# Side-chain replacements in a nanobody against aspartate 1-decarboxylase

The target, bacterial aspartate 1-decarboxylase: MLRKVCKGKLHRVRVTQADLNYMGSITLDPALMRAARIRPYEMVQITSLENGVIWHTYAIEGQENSGVVCLNGPPARHFQPGDHAIVLSLAWIDESEWEDFTASVVFVGDHNEITSVVTSRPFDGWQDGP

The starting nanobody: EVQLVESGGGLVQPGGSLTLSCAASGFTFSRYWIAWYRQAPGKKRELVAGVNVVGDTYYMDSVKGRFTISRDNAKNSVYLQMNSLRAEDTAVYYCAAMILLPGDSPYEYWGQGTLVTVSS

Backbone model:
């Protein structure tokens, strides 16, 4: 049995550019992509914290360590520079993979520099919290 | 009681090396993101290096190739090997542990810090 899961998350990244005149995609700093386990051309879900729009598109690599988060083409109508967004990396996993499954949540500072990468397992959060 | 205790800070000349250590107790160390952060006077705290539960490492750009983070889950310890130290590495270095609670709230523990001074 396959389950759809969130395997990676960019939490509250700042949109740096919006470009109506380019191909429809999201351009991301490769450092952010690796931390959130997003590969080039992988489909991602993008939620705007400013207006609640949910968009699905593919990710492409921008300049390494630039902090770039650029919405290209049609999604640029819904996201503006300075907006905050949540980017989800999704996957289908088999039941046999569940025990070893981990998710990565990436937190960033004001220029999208990585401040932490919290990796958790489905079993662990409740047992170790306050 | 949760504790993170840093050690290994001190005064070192430019080009020198130091090893920072952090001993953890009071929580299941192997289940946490563990990282070193630093803060120089008048600056915001910044991630220096981190290691996740599966052993993947992350480094800020200015320390890549010079610093190495490692964790030893059997000893509940994390280490930061700092080589080729520069004056700009002068800061208080903090050990921190973080886990994500339900509802996307990070839960975190912090040490008290250890001072690293690189004299010019």
């Amino acid at each position: 049995m396959l389950r759809k899961v969130c395997k990676g998350k960019l939490h509250r990244v700042r949109v740096t550019q919006a470009d109506l005149n380019y191909m429809g995609s999201i351009t991301l700093d490769p450092a952010l992509m690796r931390a959130a386990r997003i590969r080039p051309y992988e489909m991602v879900q993008i939620t705007s914290l400013e207006n609640g729009v949910i968009w699905h598109t593919y990710a492409i690599e921008g300049q390494e360590n630039s902090g770039v988060v650029c919405l290209n083409g049609p999604p640029a109508r819904h996201f503006q520079p300075g907006d905050h967004a949540i980017v989800l990396s999704l996957a289908w996993i088999d039941e046999s993979e569940w025990e070893d499954f981990t998710a990565s949540v990436v937190f960033v500072g004001d220029h999208n520099e990585i401040t932490s990468v919290v990796t958790s397992r489905p079993f662990d959060g409740w047992q170790d919290g306050p | 009681e949760v504790q993170l205790v840093e050690s290994g800070g001190g005064l070192v000349q430019p080009g020198g090396s130091l090893t920072l250590s952090c001993a953890a107790s009071g929580f299941t160390f192997s289940r946490y993101w563990i990282a070193w952060y630093r803060q120089a006077p008048g600056k915001k705290r910044e991630l220096v290096a981190g290691v996740n539960v599966v052993g993947d490492t992350y480094y800020m750009d200015s320390v890549k190739g010079r610093f190495t983070i490692s964790r030893d889950n059997a000893k509940n310890s994390v280490y930061l090997q700092m080589n080729s130290l520069r004056a700009e590495d002068t800061a208080v270095y903090y050990c921190a542990a973080m886990i994500l609670l339900p509802g996307d709230s990070p839960y975190e523990y912090w040490g008290q810090g250890t001072l690293v001074t690189v004299s010019s």

The site centred on the target's strand from Thr115 to Thr119, with hydrophobic Val105 and Phe107 alongside and an acidic tail carrying Asp124, Trp126 and Asp128. All structures and binding effects were computed, and none was measured. Numbering is sequential along each chain, not an antibody scheme. Replaced residues always belong to the binder, and each round was compared with the template, the best design up to that point.

## The CDR loops and the edges of the site

Round 1 put phenylalanine in place of Tyr32, a CDR1 residue with no stable target contact. Predicted binding was weaker than the template's. The variant could not be placed reliably on the target. Only a hydroxyl had been removed, and the contacts did not explain why it mattered.

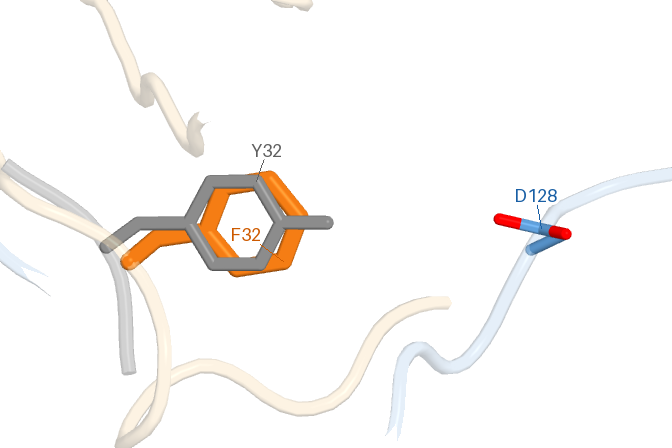
Phenylalanine (orange) in place of Tyr32 (gray), with target Asp128 (blue). Dashes in these pictures mark polar contacts in a single prediction; some don't hold up in repeat predictions, and the text doesn't count them.

Round 2 put proline in place of Leu101 in CDR3, which grazed target Gly129. This decreased the computed affinity and left the binding mode uncertain. Proline restricts the backbone and may have denied the loop a shape it needed.

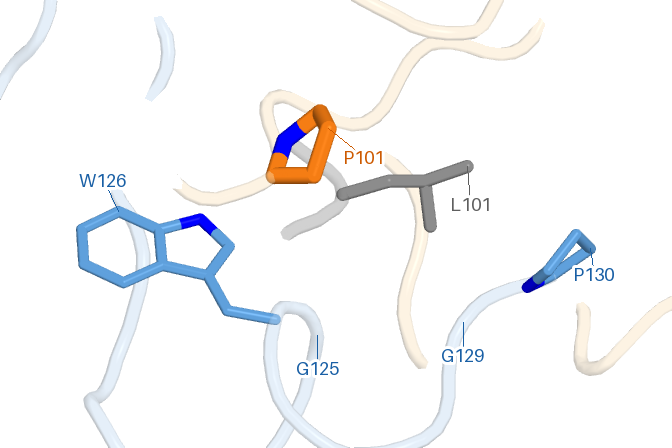
Proline in place of Leu101, with target Gly125, Trp126, Gly129 and Pro130.

Round 3 put histidine in place of Tyr58, which lay against target Ala35 and Val117, and alanine in place of Asp104, which formed a salt bridge with target Lys9. The pair was a predicted loss for binding. No dependable complex emerged, and either poorer hydrophobic packing or the missing charge could have been responsible.

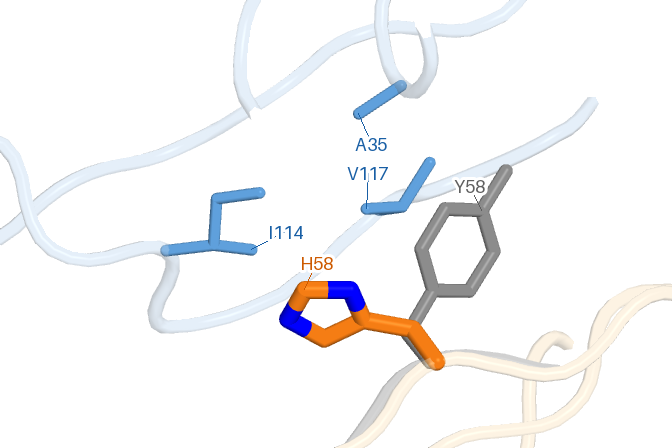
Histidine in place of Tyr58, overlaid on the template's pose, with target Ala35, Ile114 and Val117.

Round 4 combined phenylalanine in place of the non-contacting Tyr32 with methionine in place of Tyr58, the CDR2 ring covering target Ala35 and Val117. Modelled binding was weaker, with no clear docking geometry. The phenylalanine had already hurt alone, so this said little about methionine.

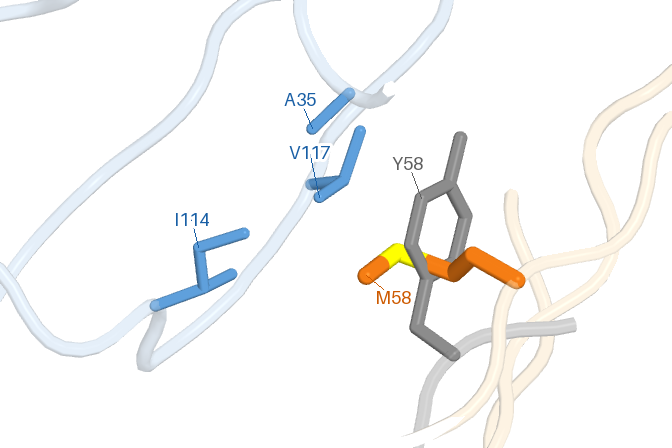
Methionine in place of Tyr58, with target Ala35, Ile114 and Val117.

Round 5 tried arginine in place of Tyr32, still without a steady partner. It lowered the predicted affinity, and the pose was unresolved. Apparently a positive charge near the acidic tail was no substitute for tyrosine's hydroxyl-bearing ring.

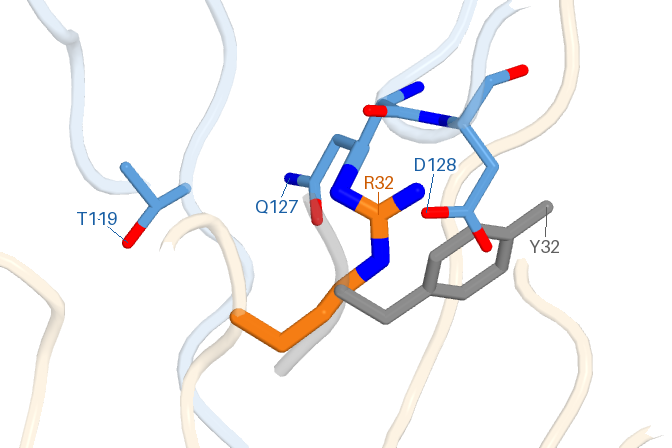
Arginine in place of Tyr32, with target Thr119, Gln127 and Asp128.

Round 6 put asparagine in place of Thr28, which had no lasting contact, and methionine in place of Tyr58, over target Ala35 and Val117. This was a computed loss for binding, without a trustworthy pose. A flexible chain may have covered that patch less well than a ring, though neither replacement was tested alone.

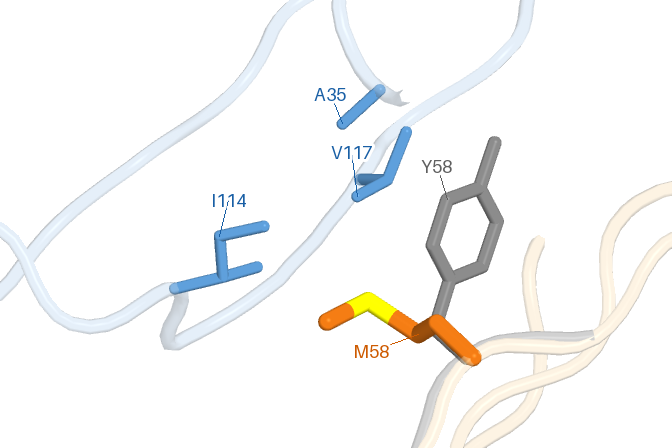
Methionine in place of Tyr58, overlaid on the template's pose, with target Ala35, Ile114 and Val117.

## CDR2 beside target Thr119

Round 7 put alanine in place of Val53, which rested on target Thr119, and leucine in place of Val54, which brushed target Thr102 and Arg121. Predicted binding was far stronger, and both replacements entered the template.

Ala53 still sat against target Thr119, while Leu54 lightly touched target Thr102 and Thr119. Binder Asn52 lost its hydrogen bond to target Thr119, and binder Leu101 gained packing against target Asp124. Removing two beta-branched side chains may have let CDR2 settle more comfortably, but the credit could not be divided.

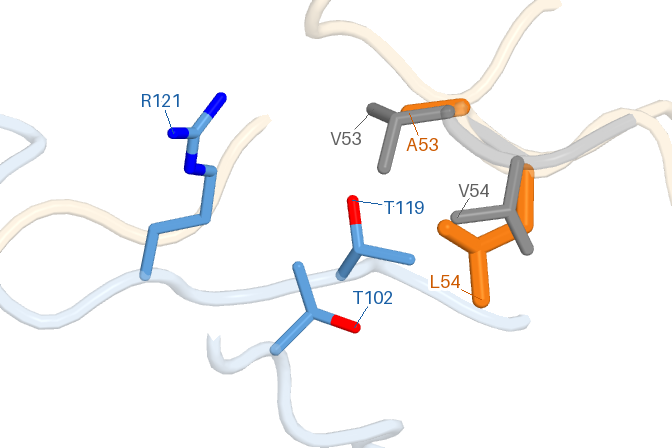
Alanine in place of Val53 and leucine in place of Val54, with target Thr102, Thr119 and Arg121.

## The hydrophobic patch and the tail

Round 8 put tyrosine in place of Arg31, which paired with target Asp124 but lay near the like-charged target Arg121, and tryptophan in place of Leu100, which contacted target Val105. Together they sharply decreased the expected affinity, leaving no credible pose. The lost salt bridge, crowding by the indole, or both may have outweighed any relief from repulsion.

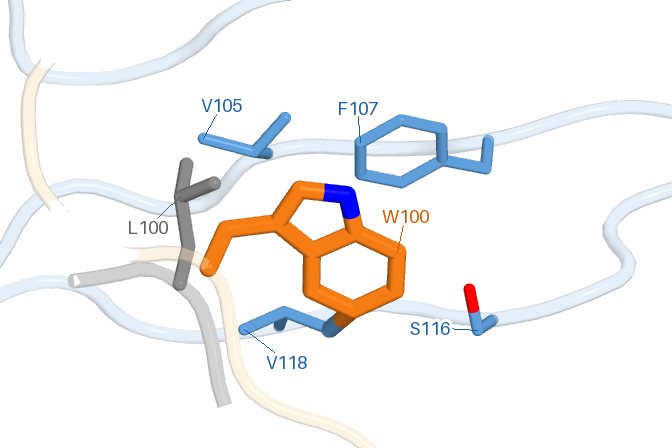
Tryptophan in place of Leu100, with target Val105, Phe107, Ser116 and Val118.

Round 9 put isoleucine in place of Tyr107, which leaned on target Pro130. It was predicted to be about binding-neutral and was not kept. Ile107 found no steady partner. Binder Leu101 lost its packing with target Asp124, but binder Asp61 packed against target Asn65 and binder Arg31 escaped target Arg121, so small effects perhaps cancelled.

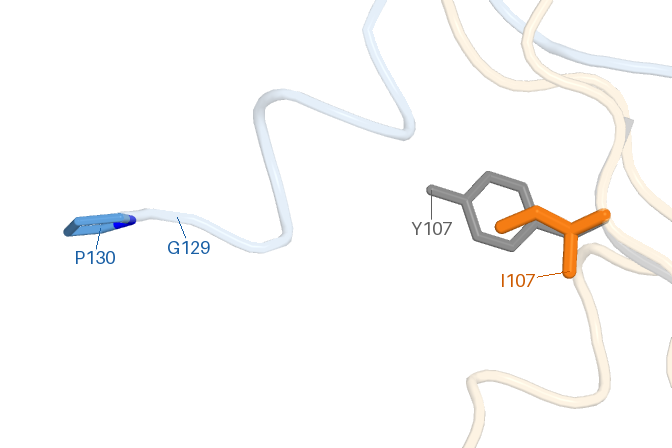
Isoleucine in place of Tyr107, with target Gly129 and Pro130.

Round 10 combined glycine in place of Leu101, then against target Asp124 and Gly129, with isoleucine in place of Tyr107, on target Pro130. Modelled binding was stronger, and both were carried forward.

Neither new residue held a contact, but binder Leu100 gained packing against target Phe107, and binder Arg31 again left target Arg121. Since the isoleucine alone had been neutral, glycine probably made the difference, at least in this pairing. A need for backbone freedom at this position would also fit proline's poor showing.

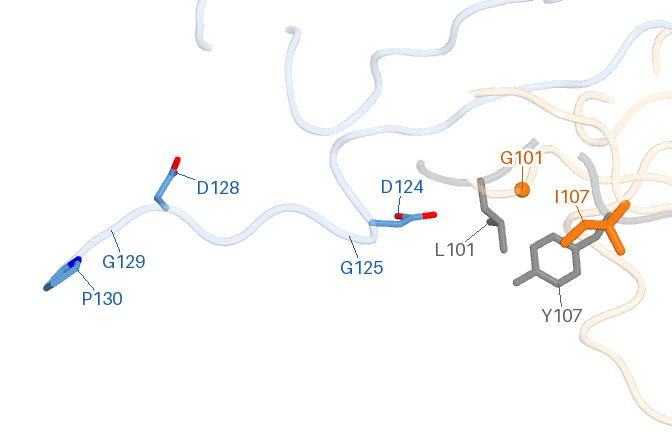
Glycine in place of Leu101 and isoleucine in place of Tyr107, with target Asp124, Gly129 and Pro130.

## The central strand

Round 11 put histidine in place of Trp33, which spanned target Ser116, Val117 and Val118, and tyrosine in place of Pro106, which met target Phe107. This was a large predicted loss for binding, and the complex was poorly defined. The smaller histidine may have uncovered the strand, or losing proline may have reshaped CDR3.

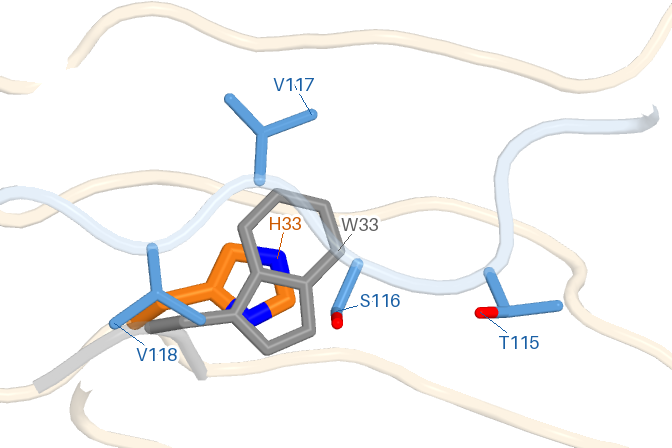
Histidine in place of Trp33, overlaid on the template's pose, with target Thr115 to Val118.

Round 12 put lysine in place of Trp33, on that same strand, and tyrosine in place of Leu100, nestled among target Val105, Phe107 and Val118. Computed binding was far weaker, with no reliable placement. Both replacements brought polar groups to largely nonpolar surfaces, where burying them was probably costly.

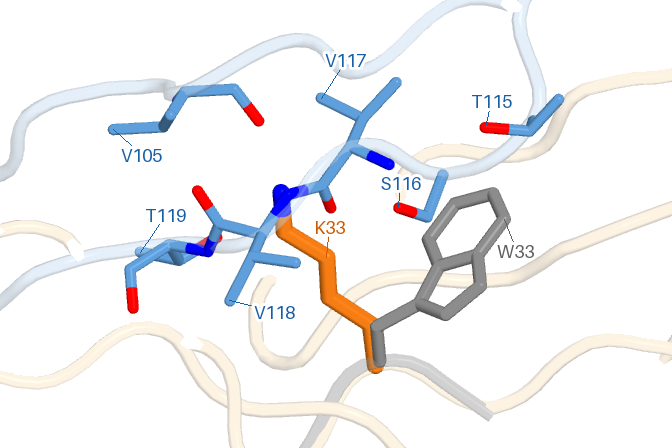
Lysine in place of Trp33, overlaid on the template's pose, with target Val105 and Thr115 to Thr119.

Round 13 put aspartate in place of Asn52, which only skimmed target Val117 and Thr119. It greatly decreased the predicted affinity, and no convincing pose remained. The two side chains are nearly the same shape, so the likely problem was a partly buried negative charge or the loss of the amide's hydrogen-bond donor.

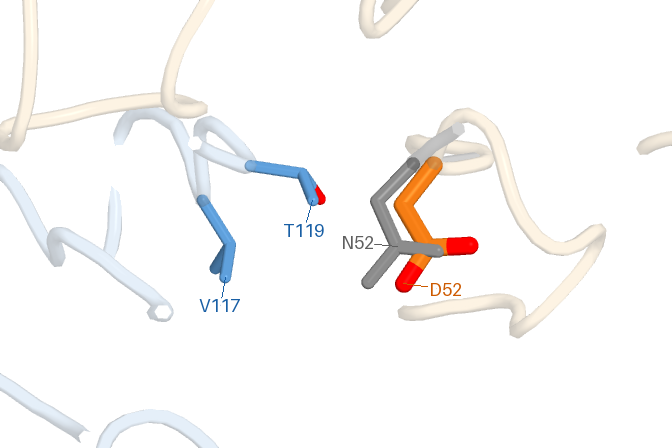
Aspartate in place of Asn52, overlaid on the template's pose, with target Val117 and Thr119.

## The loops facing the tail and strand

Round 14 put threonine in place of Ser105, a CDR3 residue without a stable target contact. This increased the modelled affinity and joined the template.

Thr105 had no steady contact either, yet binder Thr28 and Tyr32 now hydrogen-bonded to target Asp128. Binder Leu100 lost its packing with target Val118, and binder Asp104 its salt bridge with target Lys9. The added methyl presumably acted indirectly, by altering loop shape.

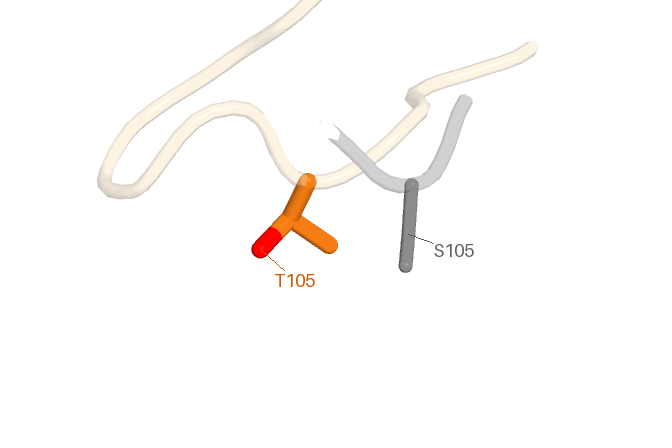
Threonine in place of Ser105, with no target residue near enough to draw.

Round 15 put tryptophan in place of Tyr32, which packed against and hydrogen-bonded to target Asp128, and lysine in place of Ile107, by then resting on target Trp126. The pair was a predicted loss for binding.

Trp32 had no steady partner, and Lys107 merely brushed target Asp128 and Gly129. Binder Thr28 lost its bonds to target Asp128, binder Ile99 left target Trp126, and binder Arg31 again neared target Arg121. The contacts with target Val118 and Lys9 returned, but seemingly could not offset a looser hold on the tail.

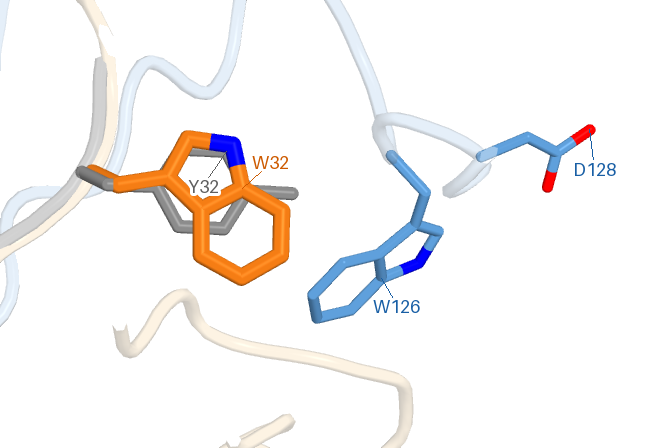
Tryptophan in place of Tyr32, with target Trp126 and Asp128.

Round 16 put tyrosine in place of Thr28 and arginine in place of Tyr32, changing two hydrogen-bond partners of target Asp128. Expected binding was far weaker, and the docking was uncertain. That carboxylate probably needed well-positioned donors more than a nearby positive charge.

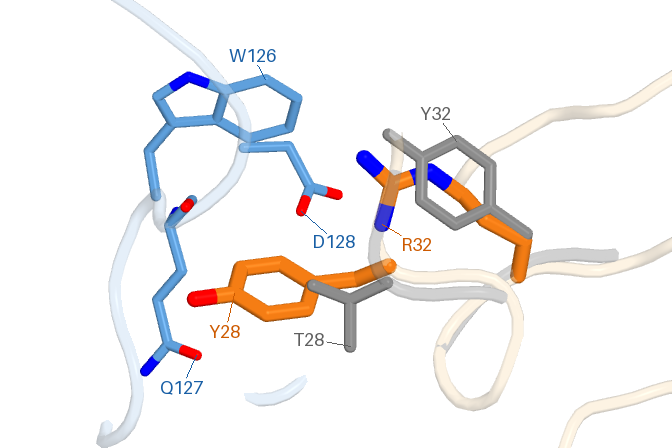
Tyrosine in place of Thr28 and arginine in place of Tyr32, overlaid on the template's pose, with target Trp126, Gln127 and Asp128.

Round 17 put phenylalanine in place of Trp33, across target Ser116 to Val118, and leucine in place of Tyr58, against target Ala35 and Val117. They sharply reduced the computed affinity, and no pose could be trusted. Both new residues were hydrophobic, suggesting that size, shape or polar groups also mattered at one or both positions.

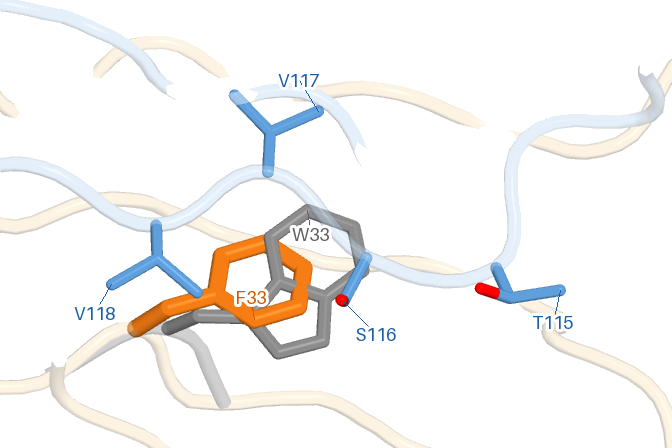
Phenylalanine in place of Trp33, with target Thr115 to Val118.

## The whole interface

The best design came from round 14: EVQLVESGGGLVQPGGSLTLSCAASGFTFSRYWIAWYRQAPGKKRELVAGVNALGDTYYMDSVKGRFTISRDNAKNSVYLQMNSLRAEDTAVYYCAAMILGPGDTPIEYWGQGTLVTVSS

It carried Ala53, Leu54, Gly101, Thr105 and Ile107, had a confidently modelled interface, and was predicted to bind far more strongly than the start.

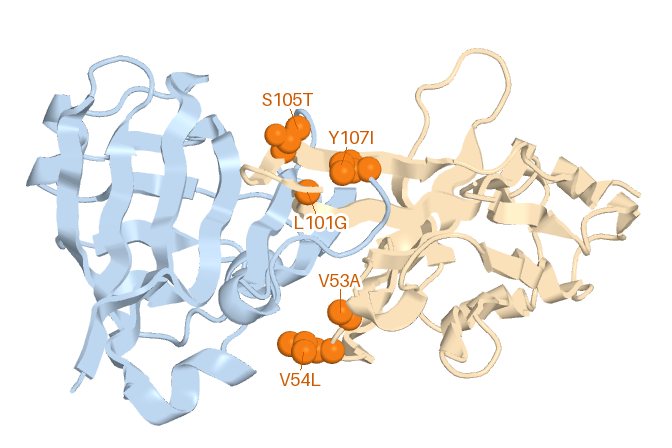
The final complex, with the target pale blue, the binder pale orange and side chains differing from the start as orange spheres.

The predictions favored broad aromatics over the target's central strand: binder Trp33 across Ser116 to Val118, and binder Tyr58 against Ala35 and Val117. They also favored binder Leu100 on target Val105 and Phe107, although all three positions were changed only in paired replacements. At the tail, the preferred design offered hydrogen bonds from Thr28 and Tyr32 to target Asp128 and from Arg31 to target Gly125 and Gln127, while its nonpolar Ile99, Pro102 and Ile107 gathered around target Trp126. Its framework residues Tyr37, Lys44, Leu47 and Asp61 added contacts but were never varied.

Around that core, the predictions favored the binder's Ala53 and Leu54 together, a flexible Gly101, and Thr105. They argued against proline at 101, aspartate at 52 and every substitute tried for Tyr32, and, with less certainty about individual blame, against smaller side chains at 33 and 58 or bulky aromatics at 100.